Tuning a minibinder against a Pontibacillus DUF4183 protein

A phenylalanine on one of the target's strands is the landmark of this site, an aromatic ring around which the starting binder's side chains gather. The target is a DUF4183 domain-containing protein from Pontibacillus, possibly just one domain of it, and the binder has 69 residues.

Target sequence: MRKQTKLTHSALIRTLAAPKGCPNLYPPNPLPPQPKETLIKADVYYYYTVADGTKTIYTERDAIVEYGDQGIFPKEQCTYVNLFINGMIQPDAVYSTGNGYLILPEAPDAGVPIILQFVIMKI

Starting binder: GYYEVYLPFELPDGSKAYQIVYLFRDKDGNLVPFKIYYYDDKDPKWKPYAYKDFRKDKDGNLVLEDESN

The predicted pose of the binder on its target:
Amino acid sequence: MRKQTKLTHSALIRTLAAPKGCPNLYPPNPLPPQPKETLIKADVYYYYTVADGTKTIYTERDAIVEYGDQGIFPKEQCTYVNLFINGMIQPDAVYSTGNGYLILPEAPDAGVPIILQFVIMKI
Amino acid sequence: GYYEVYLPFELPDGSKAYQIVYLFRDKDGNLVPFKIYYYDDKDPKWKPYAYKDFRKDKDGNLVLEDESN
């Protein structure tokens, strides 16, 4: 049996009018309500590993499957991807993922957790 | 128009986090995120994380600005 972390989330969707220019610069309200009328599914996969202090390229063989899946998906197969290093979310532009690999701009310190979160929304 | 999606999730370490994702559907039917906010209990405020500029084309469709050029 293939090990997988979490495959499905319920998410609230709201359809808004197209903006007439720049997107909002300020964040919305802190926590969303849980309305009954507009739920969607989002499949979420996690890849978990721990840095060794020298590597900048991680593969599926580096996965610690007790905390996540083996798979690393290219960004093109997901609605979006999040990377967390030492619990800190990283900007999208500073790393890349391909089919089975993660490339970082620099090696994190040895022992630091590395988490990839792959999100696929079904709207 | 575009979508605003609230996504609660639990990280592998058991901590809880939330994202608000703004997306539009392009002319080919693909979902295209253009702004993502992140919130967790370690720093309890919404932070903009994945951000891309967008524009309307001549037909009124929303498209991302190409950042790779």
């Amino acid at each position: 049996m293939r090990k997988q972390t979490k495959l499905t989330h319920s998410a609230l969707i709201r359809t808004l009018a197209a903006p007439k220019g720049c997107p909002n610069l300020y964040p919305p309200n802190p926590l969303p309500p849980q309305p009954k009328e507009t739920l969607i599914k989002a499949d979420v996969y996690y890849y978990y590993t721990v840095a060794d202090g020298t590597k900048t390229i991680y593969t599926e063989r580096d996965a610690i499957v007790e905390y996540g899946d083996q798979g690393i998906f290219p960004k093109e197969q997901c609605t979006y991807v999040n990377l967390f290093i030492n619990g800190m979310i990283q900007p999208d532009a500073v790393y890349s993922t391909g089919n089975g690999y993660l490339i970082l701009p620099e090696a994190p310190d040895a022992g630091v957790p590395i988490i990839l979160q792959f999100v696929i929304m079904k709207i | 128009g575009y979508y605003e999606v609230y996504l609660p999730f639990e990280l592998p370490d058991g901590s809880k986090a939330y994202q608000i994702v703004y997306l539009f559907r392009d002319k080919d039917g693909n979902l295209v995120p253009f702004k993502i906010y992140y919130y967790d209990d370690k720093d309890p405020k919404w932070k903009p994380y994945a951000y891309k500029d967008f524009r309307k084309d001549k037909d009124g469709n929303l498209v991302l600005e190409d950042e790779s050029n």

All structures here are computed, and each change in binding is a model's estimate of interface quality, not a measurement. Every variant is built on and compared with the reference, the best design so far. Mutations are always in the binder.

1. The mutation p.Phe54Tyr adds a hydroxyl to a ring that rests against target Pro19 and Pro23. Predicted binding is essentially unchanged, so the starting design remains the reference. The tyrosine only grazes target Ala18 and Pro19, suggesting that the original contact with the prolines contributes little.

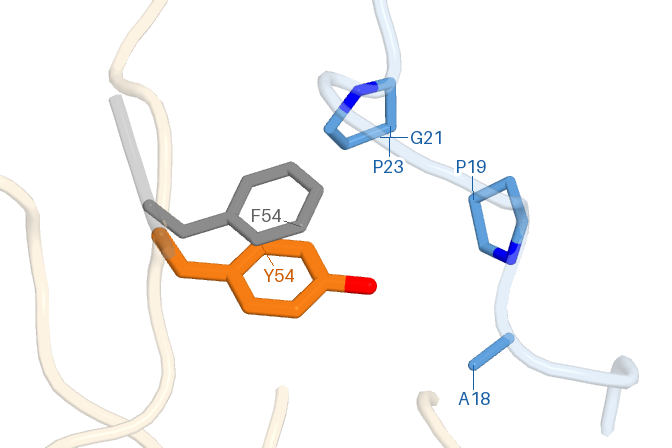
The p.Phe54Tyr mutation near target Pro19 and Pro23, with the old side chain gray, the new one orange and target residues blue. In every panel, a dashed line is a polar contact in that particular model; the text follows the consensus of the predictions, so the two can differ.

2. This variant combines p.Tyr3Phe, p.Glu10Phe, p.Tyr18Asn and p.Phe54Tyr. Binder Tyr3 touches target Ile13 and Ile123, Glu10 hydrogen-bonds through its backbone to target Tyr46, Tyr18 meets target Leu31, and Phe54 lies on the prolines. The variant is predicted to bind more weakly and is dropped. The binder repositions, keeping the bond to Tyr46 but losing those Ile13, Leu31 and proline contacts. Since p.Phe54Tyr alone is neutral, the other mutations are likelier causes.

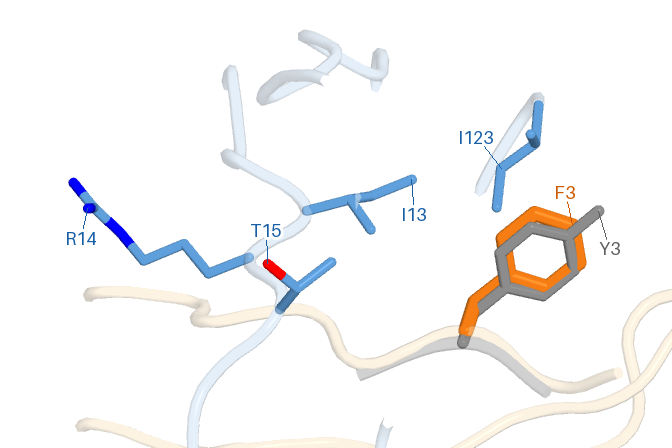
The p.Tyr3Phe mutation beside target Ile13 and Ile123.

3. Next, p.Phe9His replaces a ring lying against target His9, Phe84 and Gln117, while p.Lys52Ser changes a loop residue with no lasting target contact. The pair is expected to reduce affinity and is not kept. The new histidine hydrogen-bonds to target Gln117 but leaves Phe84. A polar bond may be poor compensation for nonpolar packing here, although the serine's effect cannot be separated.

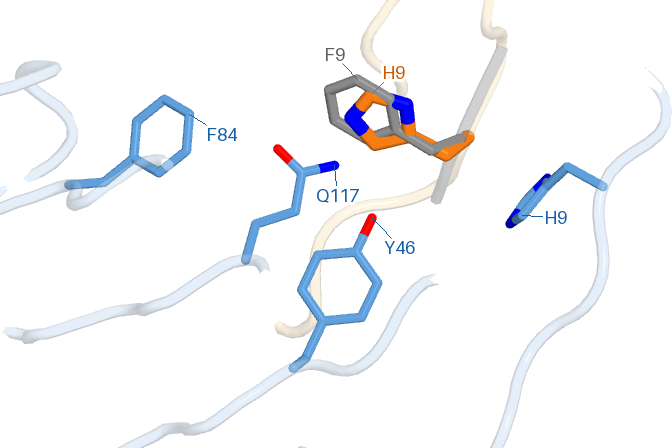
The p.Phe9His mutation with target His9, Tyr46, Phe84 and Gln117.

4. Binder Leu11 leans on target Phe84, and binder Leu31 on target Ile123. With p.Leu11Val and p.Leu31Met, the modelled interface deteriorates, and the reference stands. Methionine still reaches Ile123, but valine loses its hold on the target, and binder Pro12 parts from target Tyr67. Valine is plausibly too short for this position, though neither mutation is tested alone.

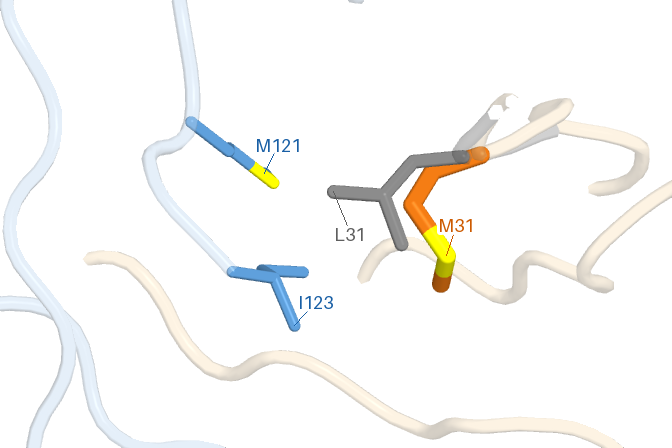
The p.Leu31Met mutation beside target Met121 and Ile123.

5. Here p.Tyr2Phe, p.Val5His, p.Leu23Met and p.Phe54Ile arrive together. Binder Tyr2 runs along target Leu16 to Pro19, Val5 nestles against target Ile13, Ile40 and Met121, Leu23 also touches Met121, and Phe54 meets the prolines. The result is a far poorer predicted binder and is discarded. The model cannot place it reliably, so there are no new contacts to read. A polar histidine among greasy side chains is one possible cause.

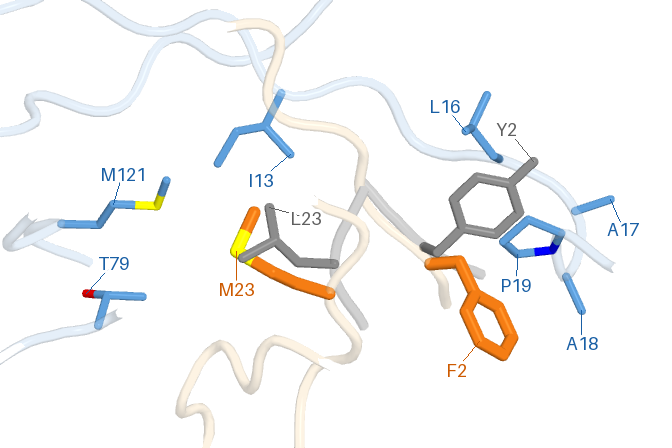
The p.Tyr2Phe and p.Leu23Met mutations, with target Leu16 to Pro19 and Met121.

6. This variant carries p.Leu7Thr, p.Phe9Met, p.Lys35Asp and p.Tyr39Phe. Binder Leu7 and Phe9 both touch target His9, with Phe9 also on Phe84 and Gln117. Binder Lys35 skims target Pro23 and Leu25, and Tyr39 skims target Pro30. Predicted affinity holds level, and the reference is retained. The new residues make light contacts at most, with methionine still brushing target Phe84. Position 9 apparently can do without a ring, perhaps provided it stays nonpolar.

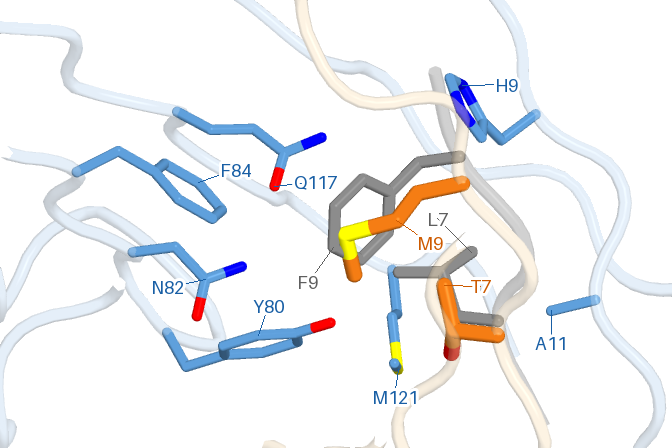
The p.Phe9Met and p.Leu7Thr mutations near target His9, Tyr80, Phe84 and Gln117.

7. On its own, p.Val5Ala trims the side chain that sits against target Ile13, Ile40 and Met121. It is expected neither to help nor to hurt, and is not adopted. Alanine just reaches target Ala11 and Met121, while binder Leu7 picks up contact with Met121. That neighbor may offset the lost packing.

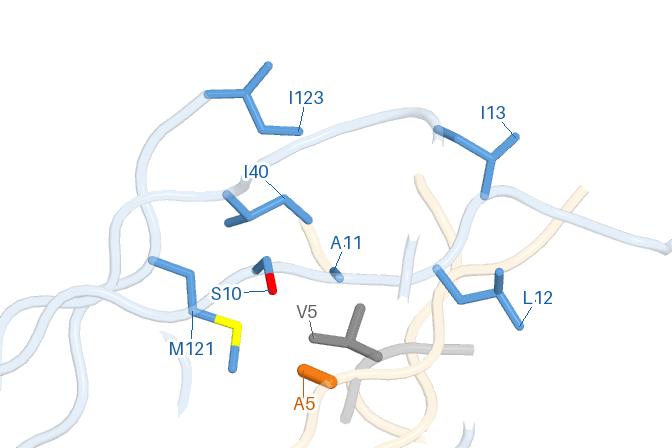
The p.Val5Ala mutation among target Ala11, Ile13, Ile40 and Met121.

8. Binder Tyr49 lies against target Ile89 and Gln90, and p.Tyr49Lys swaps its ring for a flexible, positively charged chain. This variant is predicted to bind more tightly and becomes the reference. The lysine keeps the Ile89 contact, hydrogen-bonds to target Asn82 and the backbone of target Val81, and forms a salt bridge with target Asp92. It probably suits this spot because its hydrocarbon stem can pack while its amino group reaches polar partners that the tyrosine leaves unused.

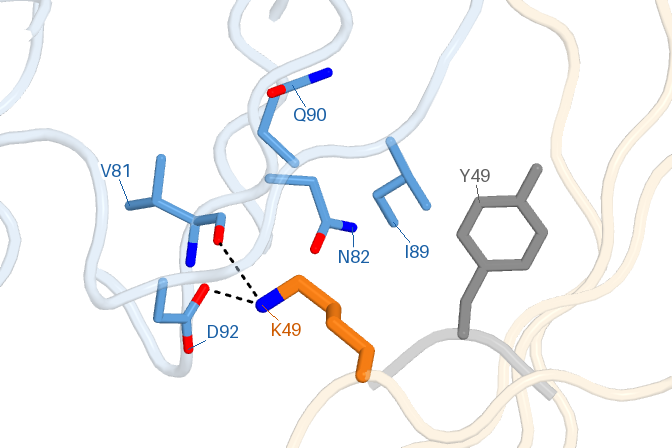
The p.Tyr49Lys mutation with target Val81, Asn82, Ile89, Gln90 and Asp92.

9. At the binder's N-terminus come p.Gly1Leu and p.Tyr2Thr. In the new reference, Gly1 has no persistent contact and Tyr2 only brushes target Arg14. The mutations are expected to hurt and are left behind. Both new residues make glancing contacts within target Arg14 to Leu16, which offer no clear explanation.

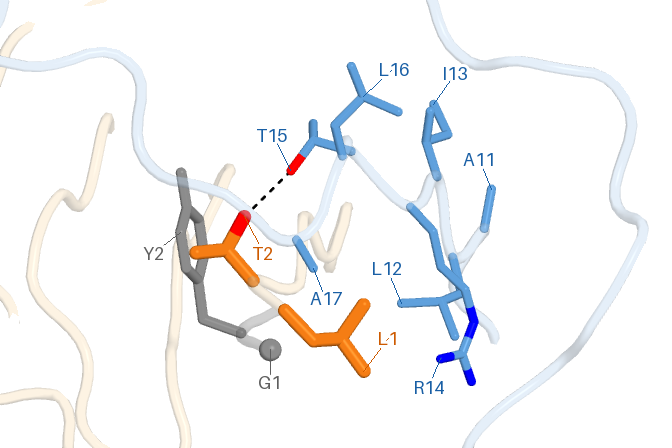
The p.Tyr2Thr and p.Gly1Leu mutations alongside target Ala11 to Ala17.

10. The mutations p.Ile20Asp and p.Pro44Lys put charges at two positions that hold no regular contact with the target in the reference. The modelled interface improves, and both are carried forward. Neither new residue engages the target, but binder Leu7, Phe9 and Leu11 gain contacts with target Met121, Val119 and Tyr46, respectively. The benefit may be indirect, through a better seating of the binder's first strand.

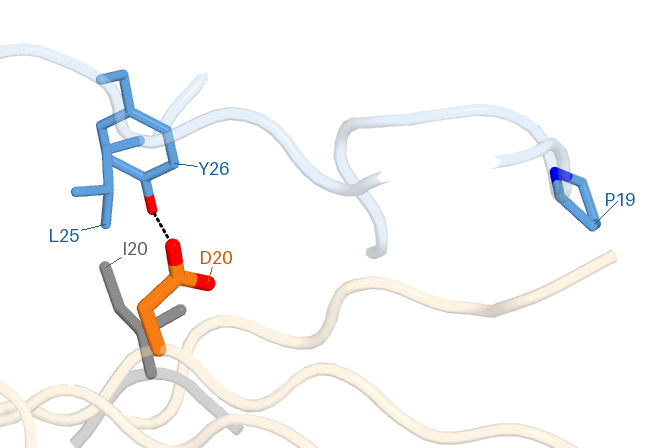
The p.Ile20Asp mutation near target Pro19, Leu25 and Tyr26.

11. With p.Asp20Ile and p.Ala50Tyr, position 20 reverts and position 50 grows a ring; neither old residue has a stable target contact. Predicted binding stays about level, so the reference is unchanged. Isoleucine meets target Pro27, and tyrosine grazes target Asp92. Aspartate at position 20 thus looks dispensable, unless the tyrosine masks its loss.

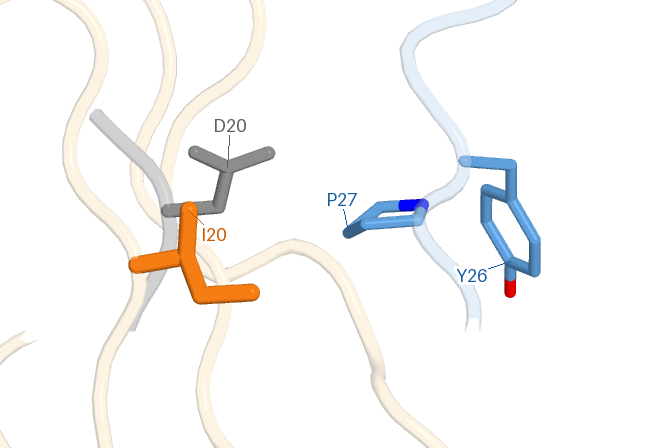
The p.Asp20Ile mutation beside target Tyr26 and Pro27.

12. The pair p.Gly1Ile and p.Phe34Leu also alters residues that do not consistently touch the target. It is expected to reduce affinity sharply and is rejected. The replacements make no lasting contact either, and small changes elsewhere do not account for so large a drop. An effect on the binder's own fold is conceivable but unproven.

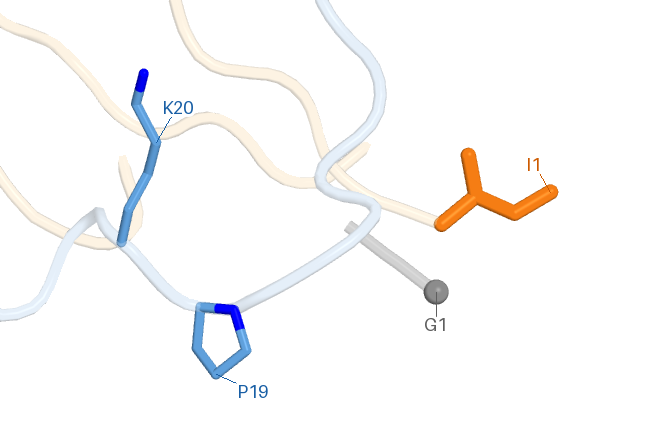
The p.Gly1Ile mutation near target Pro19 and Lys20.

13. Now p.Lys35Ala shortens a side chain touching target Pro23, and p.Lys49Ile replaces the lysine linked to target Val81 and Asp92. This is a poorer predicted binder, and the reference keeps both lysines. The binder settles differently, alanine loses the proline, and isoleucine retains only target Ile89. The missing hydrogen bond and salt bridge are the likelier cause, since variant 6 tolerates a change at position 35.

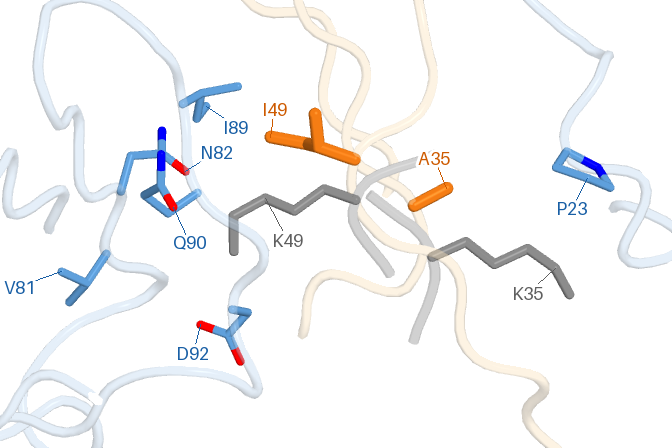
The p.Lys49Ile and p.Lys35Ala mutations with target Pro23, Val81, Ile89 and Asp92.

14. This variant brings p.Glu10Thr, p.Lys47Arg, p.Ala50Tyr and p.Phe54Tyr. Of the old residues, only Glu10 steadily engages the target, through its backbone bond to Tyr46. The set is expected to enhance affinity and becomes the new reference. Threonine preserves that bond, and the other replacements stay clear. Elsewhere, binder Gln19 bonds to target Gln117, while binder Arg25 and Leu31 gain target Ile123 and Lys122, respectively. Threonine's preference for strands might help, but no single mutation can be credited.

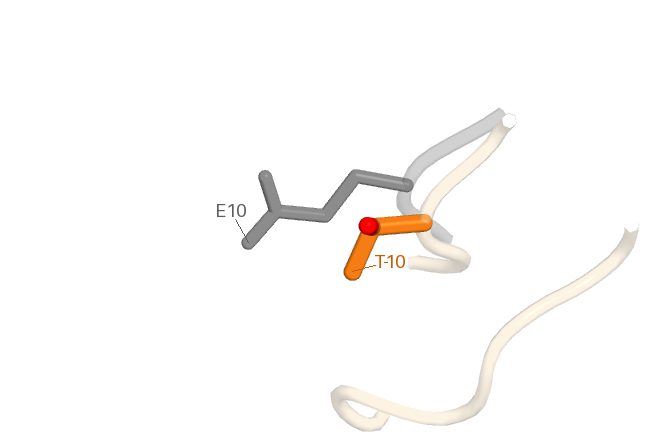
The p.Glu10Thr mutation, with no target residue close enough to be drawn.

15. The next set is p.Tyr2Phe, p.Leu11Phe, p.Val21Thr and p.Arg25Phe. Binder Tyr2 skims target Leu16 to Pro19, Leu11 fits against target Tyr46, Phe84 and Ile115, Val21 meets target Tyr80 and Met121, and Arg25 touches target Ile123. The modelled interface deteriorates severely, and the set is abandoned. No dependable binding position emerges. Crowding at position 11 or added polarity at 21 could be responsible, though p.Tyr2Phe is also shared with variant 5.

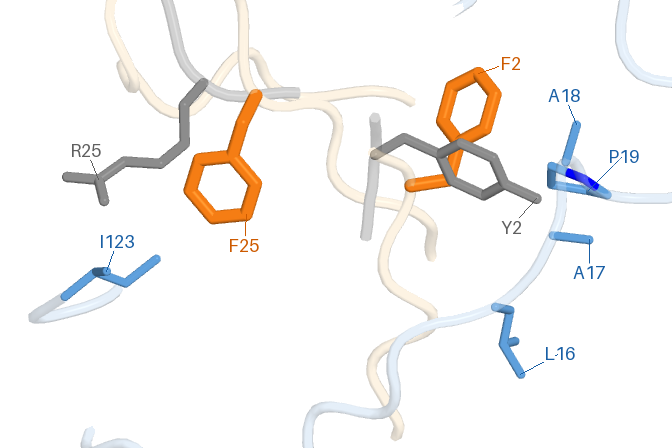
The p.Tyr2Phe and p.Arg25Phe mutations, with target Leu16 to Pro19 and Ile123.

16. Here p.Pro8Lys accompanies the reversions p.Thr10Glu, p.Lys49Tyr and p.Tyr54Phe. Binder Pro8 and Tyr54 lack steady partners, Thr10 bonds to target Tyr46, and Lys49 ties together target Val81, Asn82 and Asp92. The variant is predicted to bind far more weakly and is set aside. The binder moves, and Tyr49 trades those polar links for contact with target Pro91 and a bond to the target Gln90 backbone. This fits variant 8, although the other mutations may deepen the loss.

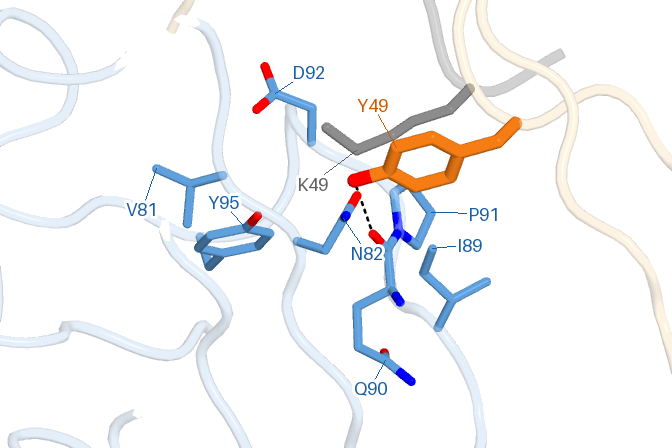
The p.Lys49Tyr mutation with target Val81, Asn82, Gln90, Pro91 and Asp92.

17. The single mutation p.Leu11Lys introduces a charge where leucine touches target Tyr46, Phe84 and Ile115. It is expected to hurt, so leucine stays. Lysine still lies along both aromatic rings but loses Ile115. This nonpolar patch probably favors leucine's branched shape and offers little to a charged tip.

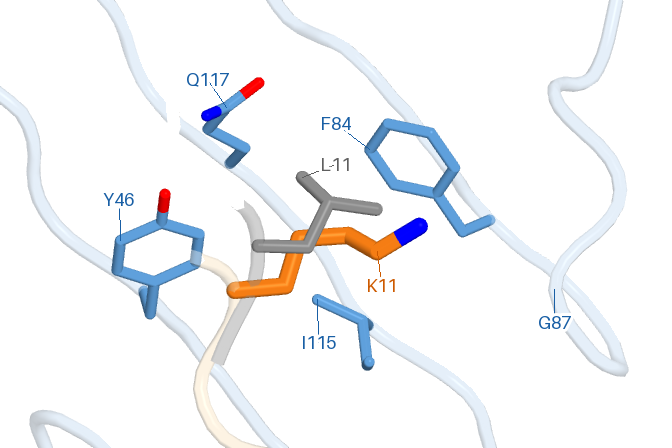
The p.Leu11Lys mutation among target Tyr46, Phe84 and Ile115.

The best design overall is variant 14, a far better predicted binder than the start, with a confidently modelled interface. It carries p.Glu10Thr, p.Ile20Asp, p.Pro44Lys, p.Lys47Arg, p.Tyr49Lys, p.Ala50Tyr and p.Phe54Tyr.

Final binder: GYYEVYLPFTLPDGSKAYQDVYLFRDKDGNLVPFKIYYYDDKDKKWRPKYYKDYRKDKDGNLVLEDESN

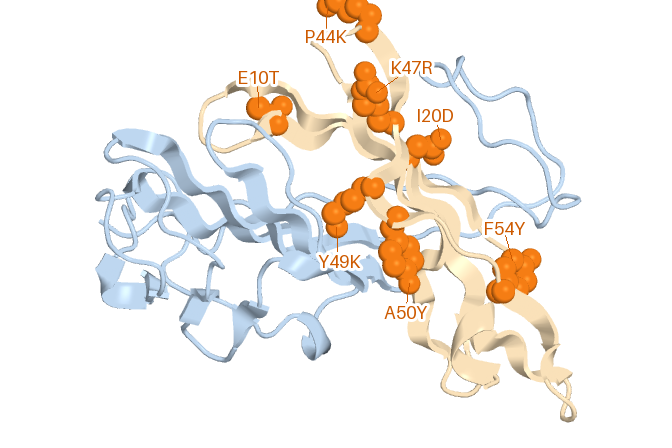
The final complex, with the target pale blue, the binder pale orange and the side chains that differ from the start as orange spheres.

The predictions favor a mostly nonpolar binder face with well-placed polar anchors. The clearest anchor is lysine at binder position 49, reaching target Val81, Asn82 and Asp92. At position 11 they favor leucine against target Tyr46, Phe84 and Ile115, with binder Pro12 alongside. Position 9 appears to suit a nonpolar side chain near target Val44, Gln117 and Val119, while position 10 bonds to target Tyr46 through its backbone.

The best model also has binder Gln19 hydrogen-bonding to target Tyr80, Asn82 and Gln117, though that residue is never mutated. Binder Tyr3, Leu7, Val21, Leu23 and Leu31 cover the greasy patch of target Ile40, Met121 and Ile123. Positions 5 and 54 tolerate alanine and tyrosine, respectively.

The predictions argue against tyrosine or isoleucine at position 49 and against lysine at 11. On weaker evidence from combined mutations, they also disfavor valine or phenylalanine at 11, histidine at 9, and replacing Gly1 or Tyr2.